# Designing a minibinder for a plant longin domain

The target is a Longin domain-containing protein from Pentapetalae.

Target sequence: MVKVTIVGRVSDGLPLAQGLRYMNEENGYLSCYRQQAEFILQEFSRGALTASKMTIHIDNFCFNYLVENGVVFIVLCEFTYPRKLAFHYLQDIQKEFEKFDKTLIGKITRPYSFVKFGNSLEPLVCYNDIIVKHLVLMFAK

Starting binder sequence: MSNDSVLKLVIKQIQKNLDSDIIAIRLTYSDGSTKEFSVKGKTKGEIPTLASLKKHVEPGKQIIKVKITFENGKIIDIEIWVDDDKALLLN

A model of the two together, with the target as the first chain:
Amino acid sequence: MVKVTIVGRVSDGLPLAQGLRYMNEENGYLSCYRQQAEFILQEFSRGALTASKMTIHIDNFCFNYLVENGVVFIVLCEFTYPRKLAFHYLQDIQKEFEKFDKTLIGKITRPYSFVKFGNSLEPLVCYNDIIVKHLVLMFAK
Amino acid sequence: MSNDSVLKLVIKQIQKNLDSDIIAIRLTYSDGSTKEFSVKGKTKGEIPTLASLKKHVEPGKQIIKVKITFENGKIIDIEIWVDDDKALLLN
């Protein structure tokens, strides 16, 4: 299951948007993982991360990220979440992000203030959750 | 990912688990070799500094996996991989 989705700017590590459905799940746990995703964003701004795609497995979760055109797309999934689906989801998010005016994105200065994009993430999350639930049922035999 | 960034992730996992001391940290490098060391704490709950962890890293080697073993029996694995070869393995 996708737990956290964050979109950030590489140049300064500013988080631009996040998935809305996961903000209200379990107090504290998701906040802790969001903080780790924010650490990953800061490492991009320091030049400490240079790969355009990477998976970081920590504990029972994977942080998968994709970088395109100065923007980082990060998803936190349970370790059992199919990684190919995670990267398809990131590619879909990246395609949706490209629909927005890049000049407006460059003007953002407050964390998580790109609410219009955060709202557009919900259909993508729902679609991937349906696919994952179907795959889980197939393997539950 | 730089070795310093990996060690910062290790420190963050220790910070999340202050209810237990660390017994050992095992590093796995990209060449397949490993290094395991005990983390010395003068007091229970002490968090290692980045500098104290860096001294255990073999010069010129890139960390790709870390295993943190806690006194309470918890084990935390950190693994770094580039995704290119995983796209070929999906069934």

Every structure and outcome here is computed rather than measured, so effects on binding are best read as plausible estimates.

## The helix and the pairing strand

Q: What does Lys12Met/Gln13Asn/Trp81Tyr do to the binder's first helix and fourth strand?

A: The design ranks higher than the start, and all three edits carry forward. Lys12 lay against the target's Phe39, while Met12 also reaches Gln35 and Gln36; a flexible, uncharged chain may suit this partly aromatic surface. Asn13 keeps the hydrogen bond to target Gln36 but leaves Ile58. Tyr81 retains its backbone pairing and side-chain contact with target Thr55, giving up His57 and Arg83. No single edit can be credited.

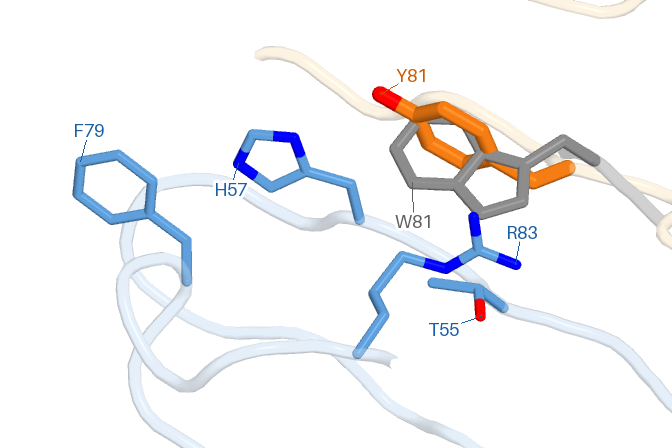
Trp81Tyr, with the old side chain in gray, the new one in orange, and target Thr55, His57, Phe79 and Arg83 in blue. Only one of the repeated predictions is pictured each time, with dashes for its possible hydrogen bonds; the text follows the consensus of the predictions, so the two can differ.

Q: How does Ile75Leu/Glu79Asp/Leu88Trp, in the fourth strand and the tail beyond it, fare?

A: It ranks about level with the best design so far and is not kept. Asp79 pairs with target His57 just as Glu79 did, through backbone atoms that both residues share. Position 75 still only grazes target Asp59, and Trp88 makes just a glancing contact with target Lys53.

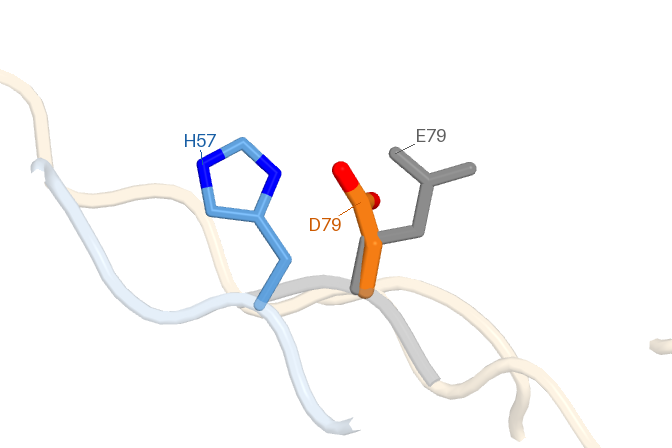
Glu79Asp beside target His57.

Q: What comes of Ser2Lys/Met12Ser/Tyr81Asp, spanning the N-terminal loop, helix and strand?

A: This combination underperforms in silico and is dropped. Ser12 hydrogen-bonds to target Gln36 but loses methionine's spread across Gln35, Gln36 and Phe39. Asp81 keeps its backbone pairing, trading side-chain contact with target Thr55 for a salt bridge to Arg83. Lys2 settles against target Ala48 with a backbone hydrogen bond. The new polar contacts, which compete with water, may not repay the lost packing.

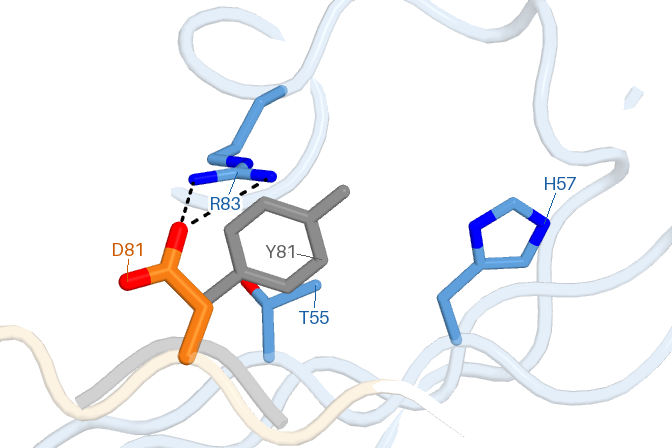
Tyr81Asp with target Thr55, His57 and Arg83.

## The N-terminus and the helix's far end

Q: What happens with Met1Tyr alone, at the binder's N-terminus?

A: The design ranks lower, so Met1 stays. Methionine nestles among the target's Leu49, Met54 and Ile56, whereas tyrosine misses Ile56. A rigid ring with a polar tip probably fits this hydrophobic patch less well than a pliable chain.

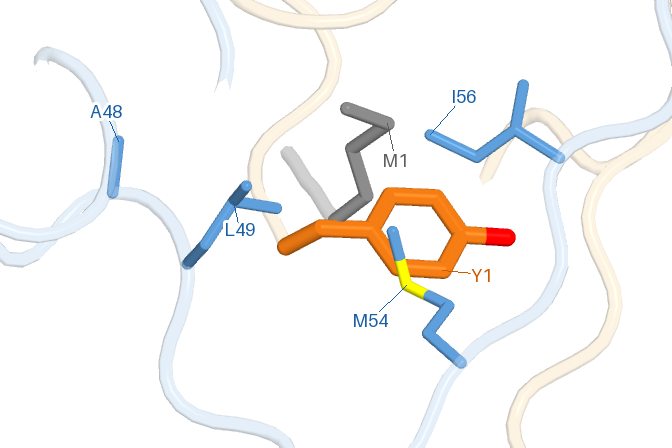
Met1Tyr among target Ala48, Leu49, Met54 and Ile56.

Q: How does the design respond to Lys16Gln/Ile25Met/Val82Gly, in the helix, first strand and tail?

A: The set is computed to be favorable and joins the best design so far. Lys16 simply rested against target Cys32. Gln16 keeps that contact and adds hydrogen bonds to the target's Cys32 backbone and Gln36, as suits an amide that can both donate and accept. The binder's Leu9 also gains contact with target Ile58. Met25 has no lasting target contact and Gly82 only skims the surface, so Gln16 is the likeliest contributor, though the trial does not isolate it.

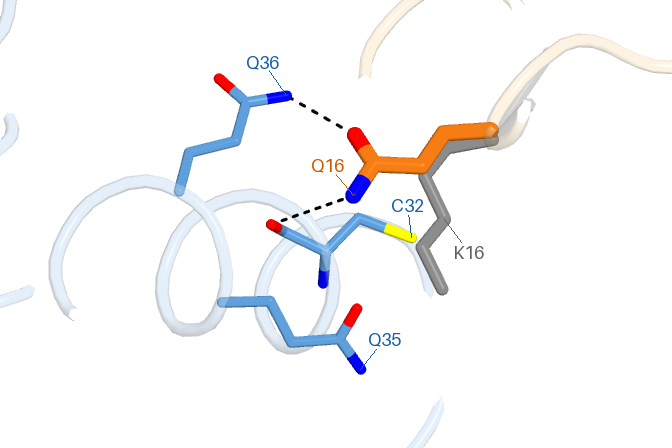
Lys16Gln with target Cys32, Gln35 and Gln36.

Q: What about Met12Arg/Gln16Leu/Asp85Leu, in the helix and tail?

A: It ranks far lower and is discarded. Arg12 gains a hydrogen bond to target Gln35 but leaves Phe39. Leu16 lies against target Cys32 and Gln36, yet its side chain cannot form glutamine's hydrogen bonds. Leu85 finds new contacts with target Lys53 and Phe87. The losses along the helix plausibly outweigh anything gained in the tail.

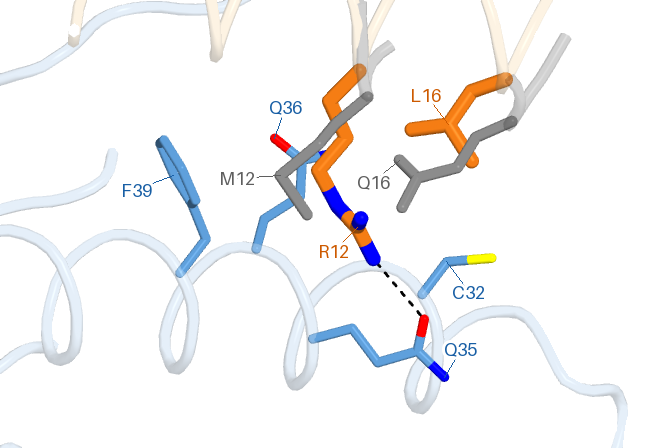
Met12Arg/Gln16Leu facing target Cys32, Gln35, Gln36 and Phe39.

## The tail, the strand and the adjoining helix

Q: Does Leu88Pro in the tail make a difference?

A: The ranking is essentially unchanged, and Leu88 remains. Leucine leaned on target Lys53, while proline only brushes Arg83 and Lys84. That tail contact seems to matter little.

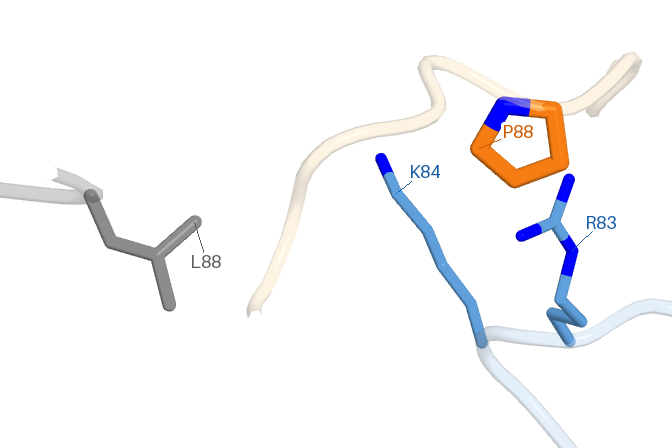
Leu88Pro near target Arg83 and Lys84, with the old binder overlaid on the new pose.

Q: Where does Asn13Gln/Asp77Ala/Ile78Ala, in the helix and fourth strand, leave the design?

A: These edits are computed to be unfavorable and are set aside. Gln13 keeps the bond to target Gln36, adds one to Tyr33 and reaches Ile58, while Ala77 preserves the backbone pairing with target Asp59. Ala78, however, scarcely reaches target Ile58, where isoleucine fitted closely. The binder's Leu9 loses that same partner, and its Gln16 loses its hydrogen bonds. Thinner hydrophobic cover over target Ile58 is one likely cost.

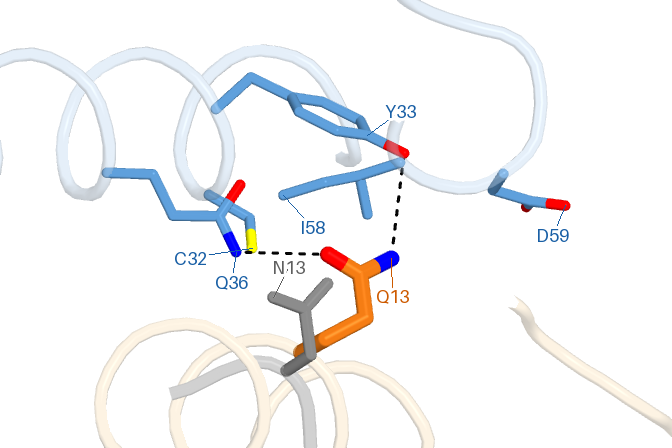
Asn13Gln with target Cys32, Tyr33, Gln36, Ile58 and Asp59.

Q: What follows from Ser5Ile/Ile78Asn/Glu79Arg, on the same helix and strand?

A: The variant ranks lower and is not adopted. Ile5 exchanges serine's hydrogen bond to target Glu43 for wider contact that takes in Phe39, Ala48 and Leu49. Asn78 leaves target Ile58 and bonds to Asp59. The pose shifts and the strand pairing slides: binder residues 79, 81 and 83 now pair with target Asp59, His57 and Thr55, formerly the partners of binder residues 77, 79 and 81. Ile78 may help hold the strand in register, although any of the edits could contribute to the slip.

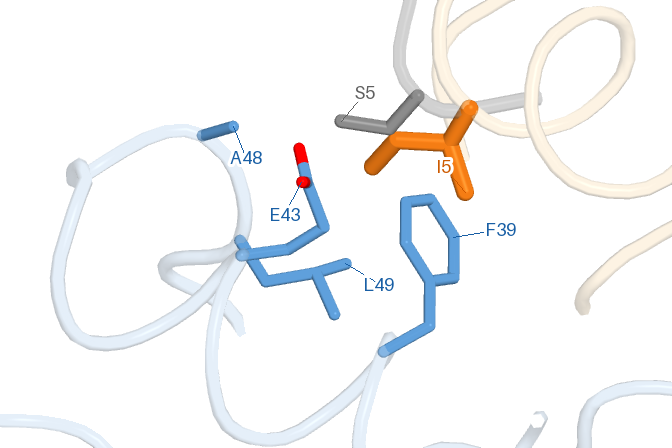
Ser5Ile with target Phe39, Glu43, Ala48 and Leu49.

## Around target Asp59, and an outlying loop

Q: What is the effect of Asp77Pro alone, in the fourth strand?

A: It outperforms the best design so far in silico and is carried forward. Pro77 keeps the backbone hydrogen bond with target Asp59 and now presses against that residue too. Proline has no backbone NH to donate, but its carbonyl can still accept a bond. Elsewhere, binder Ile76, Ile80 and Leu90 gain contact with target Asp59, Ile56 and Arg83, respectively. The edit may help by stiffening the strand, by removing a negative charge beside an acidic target residue, or both.

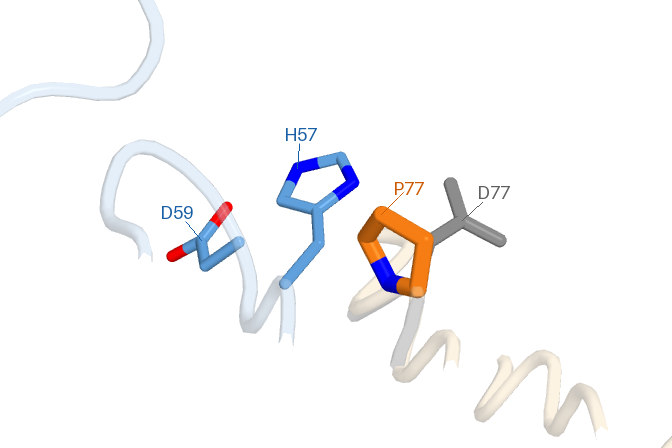
Asp77Pro beside target His57 and Asp59.

Q: And Lys74Arg, earlier in that strand?

A: The result is about even, so Lys74 stays. Arginine forms a salt bridge with target Asp59, which lysine hardly reached, while binder Leu90 loses contact with target Arg83. A peripheral salt bridge may gain little over leaving both charges in water.

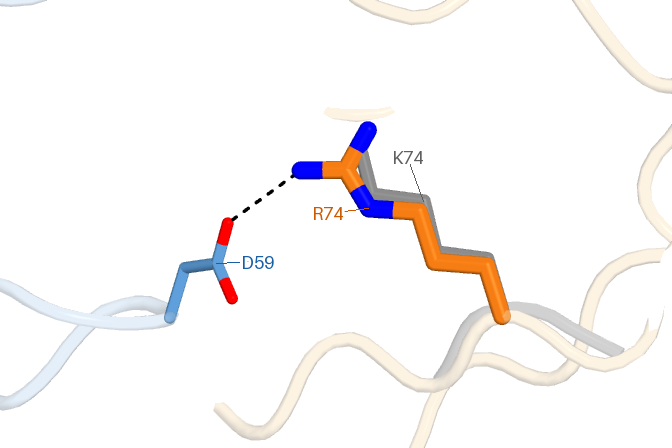
Lys74Arg next to target Asp59.

Q: Does Thr49Ala, in a binder loop, change anything?

A: The rank hardly moves, and the edit is left out. Neither residue holds a contact with the target. Binder Leu90 again parts from target Arg83, which suggests that this contact is loose and of little consequence.

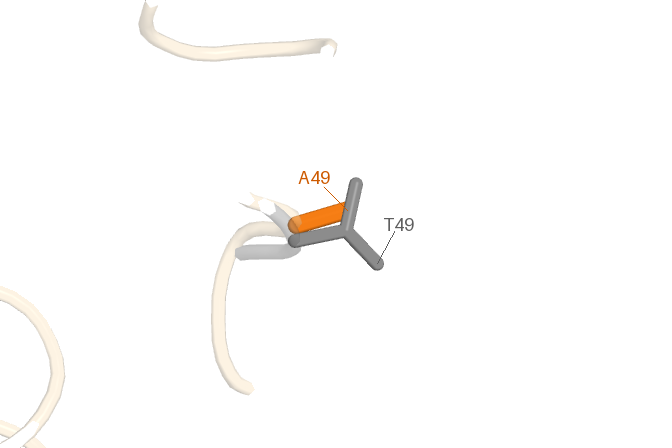
Thr49Ala, with no target residue near enough to be drawn.

## Along the target's strand

Q: How does Met1Leu/Ile78Arg/Glu79Ser, at the N-terminus and in the fourth strand, compare?

A: It underperforms by a wide margin in silico and is rejected. Leu1 retains target Leu49 but loses Met54 and Ile56. Arg78 abandons target Ile58 for a salt bridge with Asp59, while Ser79 stays paired with target His57. The pose shifts, and binder Ile80 comes away from target Met54. Disturbing the hydrophobic contacts of both positions 1 and 78 probably explains the size of the drop, though their shares cannot be separated.

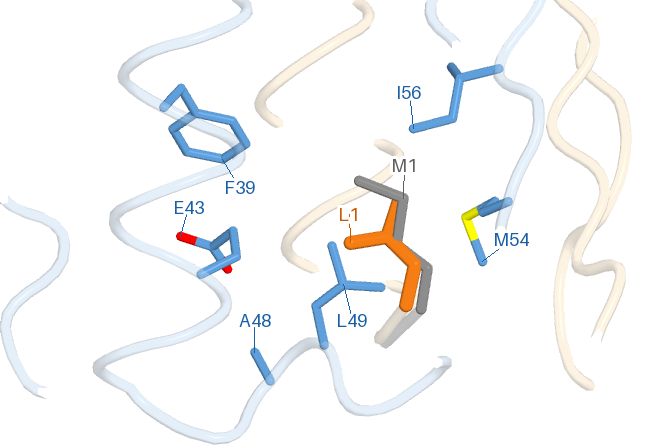
Met1Leu with target residues including Leu49, Met54 and Ile56.

Q: What does Ile76Arg/Glu79Gln/Tyr81His, all within the fourth strand, bring?

A: The design ranks lower, and none of the edits is kept. Arg76 stays against target Asp59, adding a salt bridge to it and a hydrogen bond to Tyr33. Gln79 and His81 preserve the earlier contacts with target His57 and Thr55. The contacts do not explain this result.

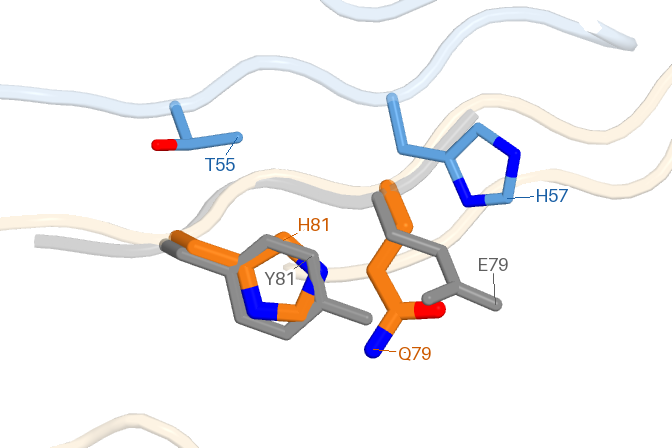
Glu79Gln/Tyr81His opposite target Thr55 and His57.

Q: What if the strand receives only Glu79Leu?

A: The edit is computed to be roughly neutral, and Glu79 is retained. Leucine keeps the backbone pairing with target His57 and adds side-chain contact there. Together with the earlier aspartate variant, this suggests that position 79 contributes mainly through its backbone.

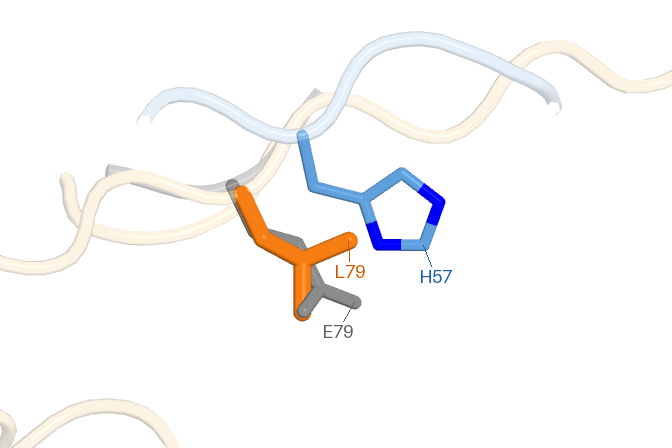
Glu79Leu against target His57.

Q: How does Ile23Glu/Pro77Asp/Leu89Ser, in the first strand, fourth strand and tail, turn out?

A: It ranks lower, leaving the best design so far in place. Asp77 keeps its backbone bond to target Asp59, but both it and binder Ile76 lose their close fit against that residue. Positions 23 and 89 have no lasting target contact before or after. The result agrees with the computed benefit of Asp77Pro alone, although Glu23 could also unsettle the binder's own fold.

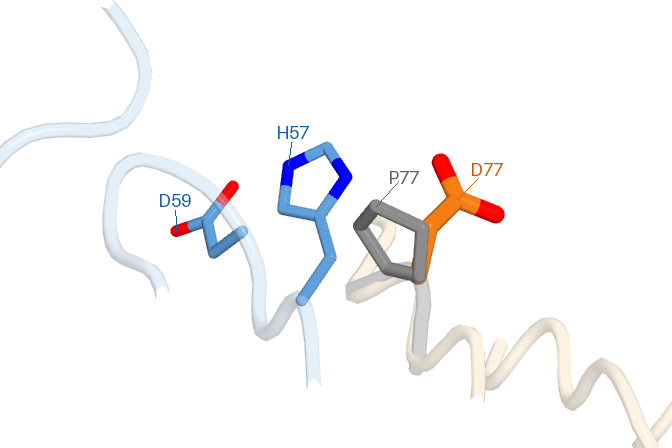
Pro77Asp beside target His57 and Asp59.

## The interface as a whole

The best design overall carries Lys12Met/Gln13Asn/Lys16Gln/Ile25Met/Asp77Pro/Trp81Tyr/Val82Gly. It ranks far higher than the start, and its interface is predicted with confidence.

Final binder sequence: MSNDSVLKLVIMNIQQNLDSDIIAMRLTYSDGSTKEFSVKGKTKGEIPTLASLKKHVEPGKQIIKVKITFENGKIIPIEIYGDDDKALLLN

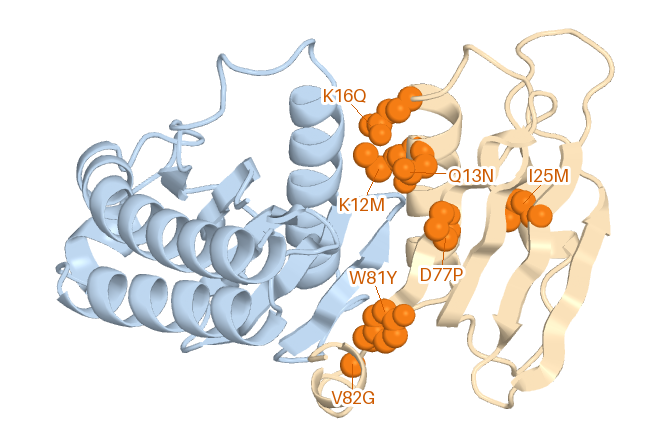
The final complex, with the target in pale blue, the binder in pale orange, and side chains that differ from the start as orange spheres.

The predictions favor a binder that pairs a strand with the target's strand and lays a helix along its helix. Binder positions 77, 79 and 81 supply backbone hydrogen bonds to target Asp59, His57 and Thr55. Proline is preferred to aspartate at 77, position 79 tolerates an acidic side chain or leucine, and the best design has tyrosine at 81. Hydrophobic side chains appear to secure the pairing: binder Ile78 over target Ile58, binder Ile80 over target Met54 and Ile56, and a flexible Met1 among target Leu49, Met54 and Ile56.

On the binder's helix, the favored pattern places nonpolar Leu9 and Met12 against target Phe39, with the amides Asn13 and Gln16 bonding to target Gln36. Gln16 also bonds to the target's Cys32 backbone, and binder Ser5 to target Glu43.

The predictions disfavor tyrosine at binder position 1. From combined edits, and so less certainly, they also argue against leucine at 1 or 16, serine or arginine at 12, and small, polar or charged residues at 78. Added salt bridges bring no computed gain in these trials, and are a poor trade for hydrophobic contact.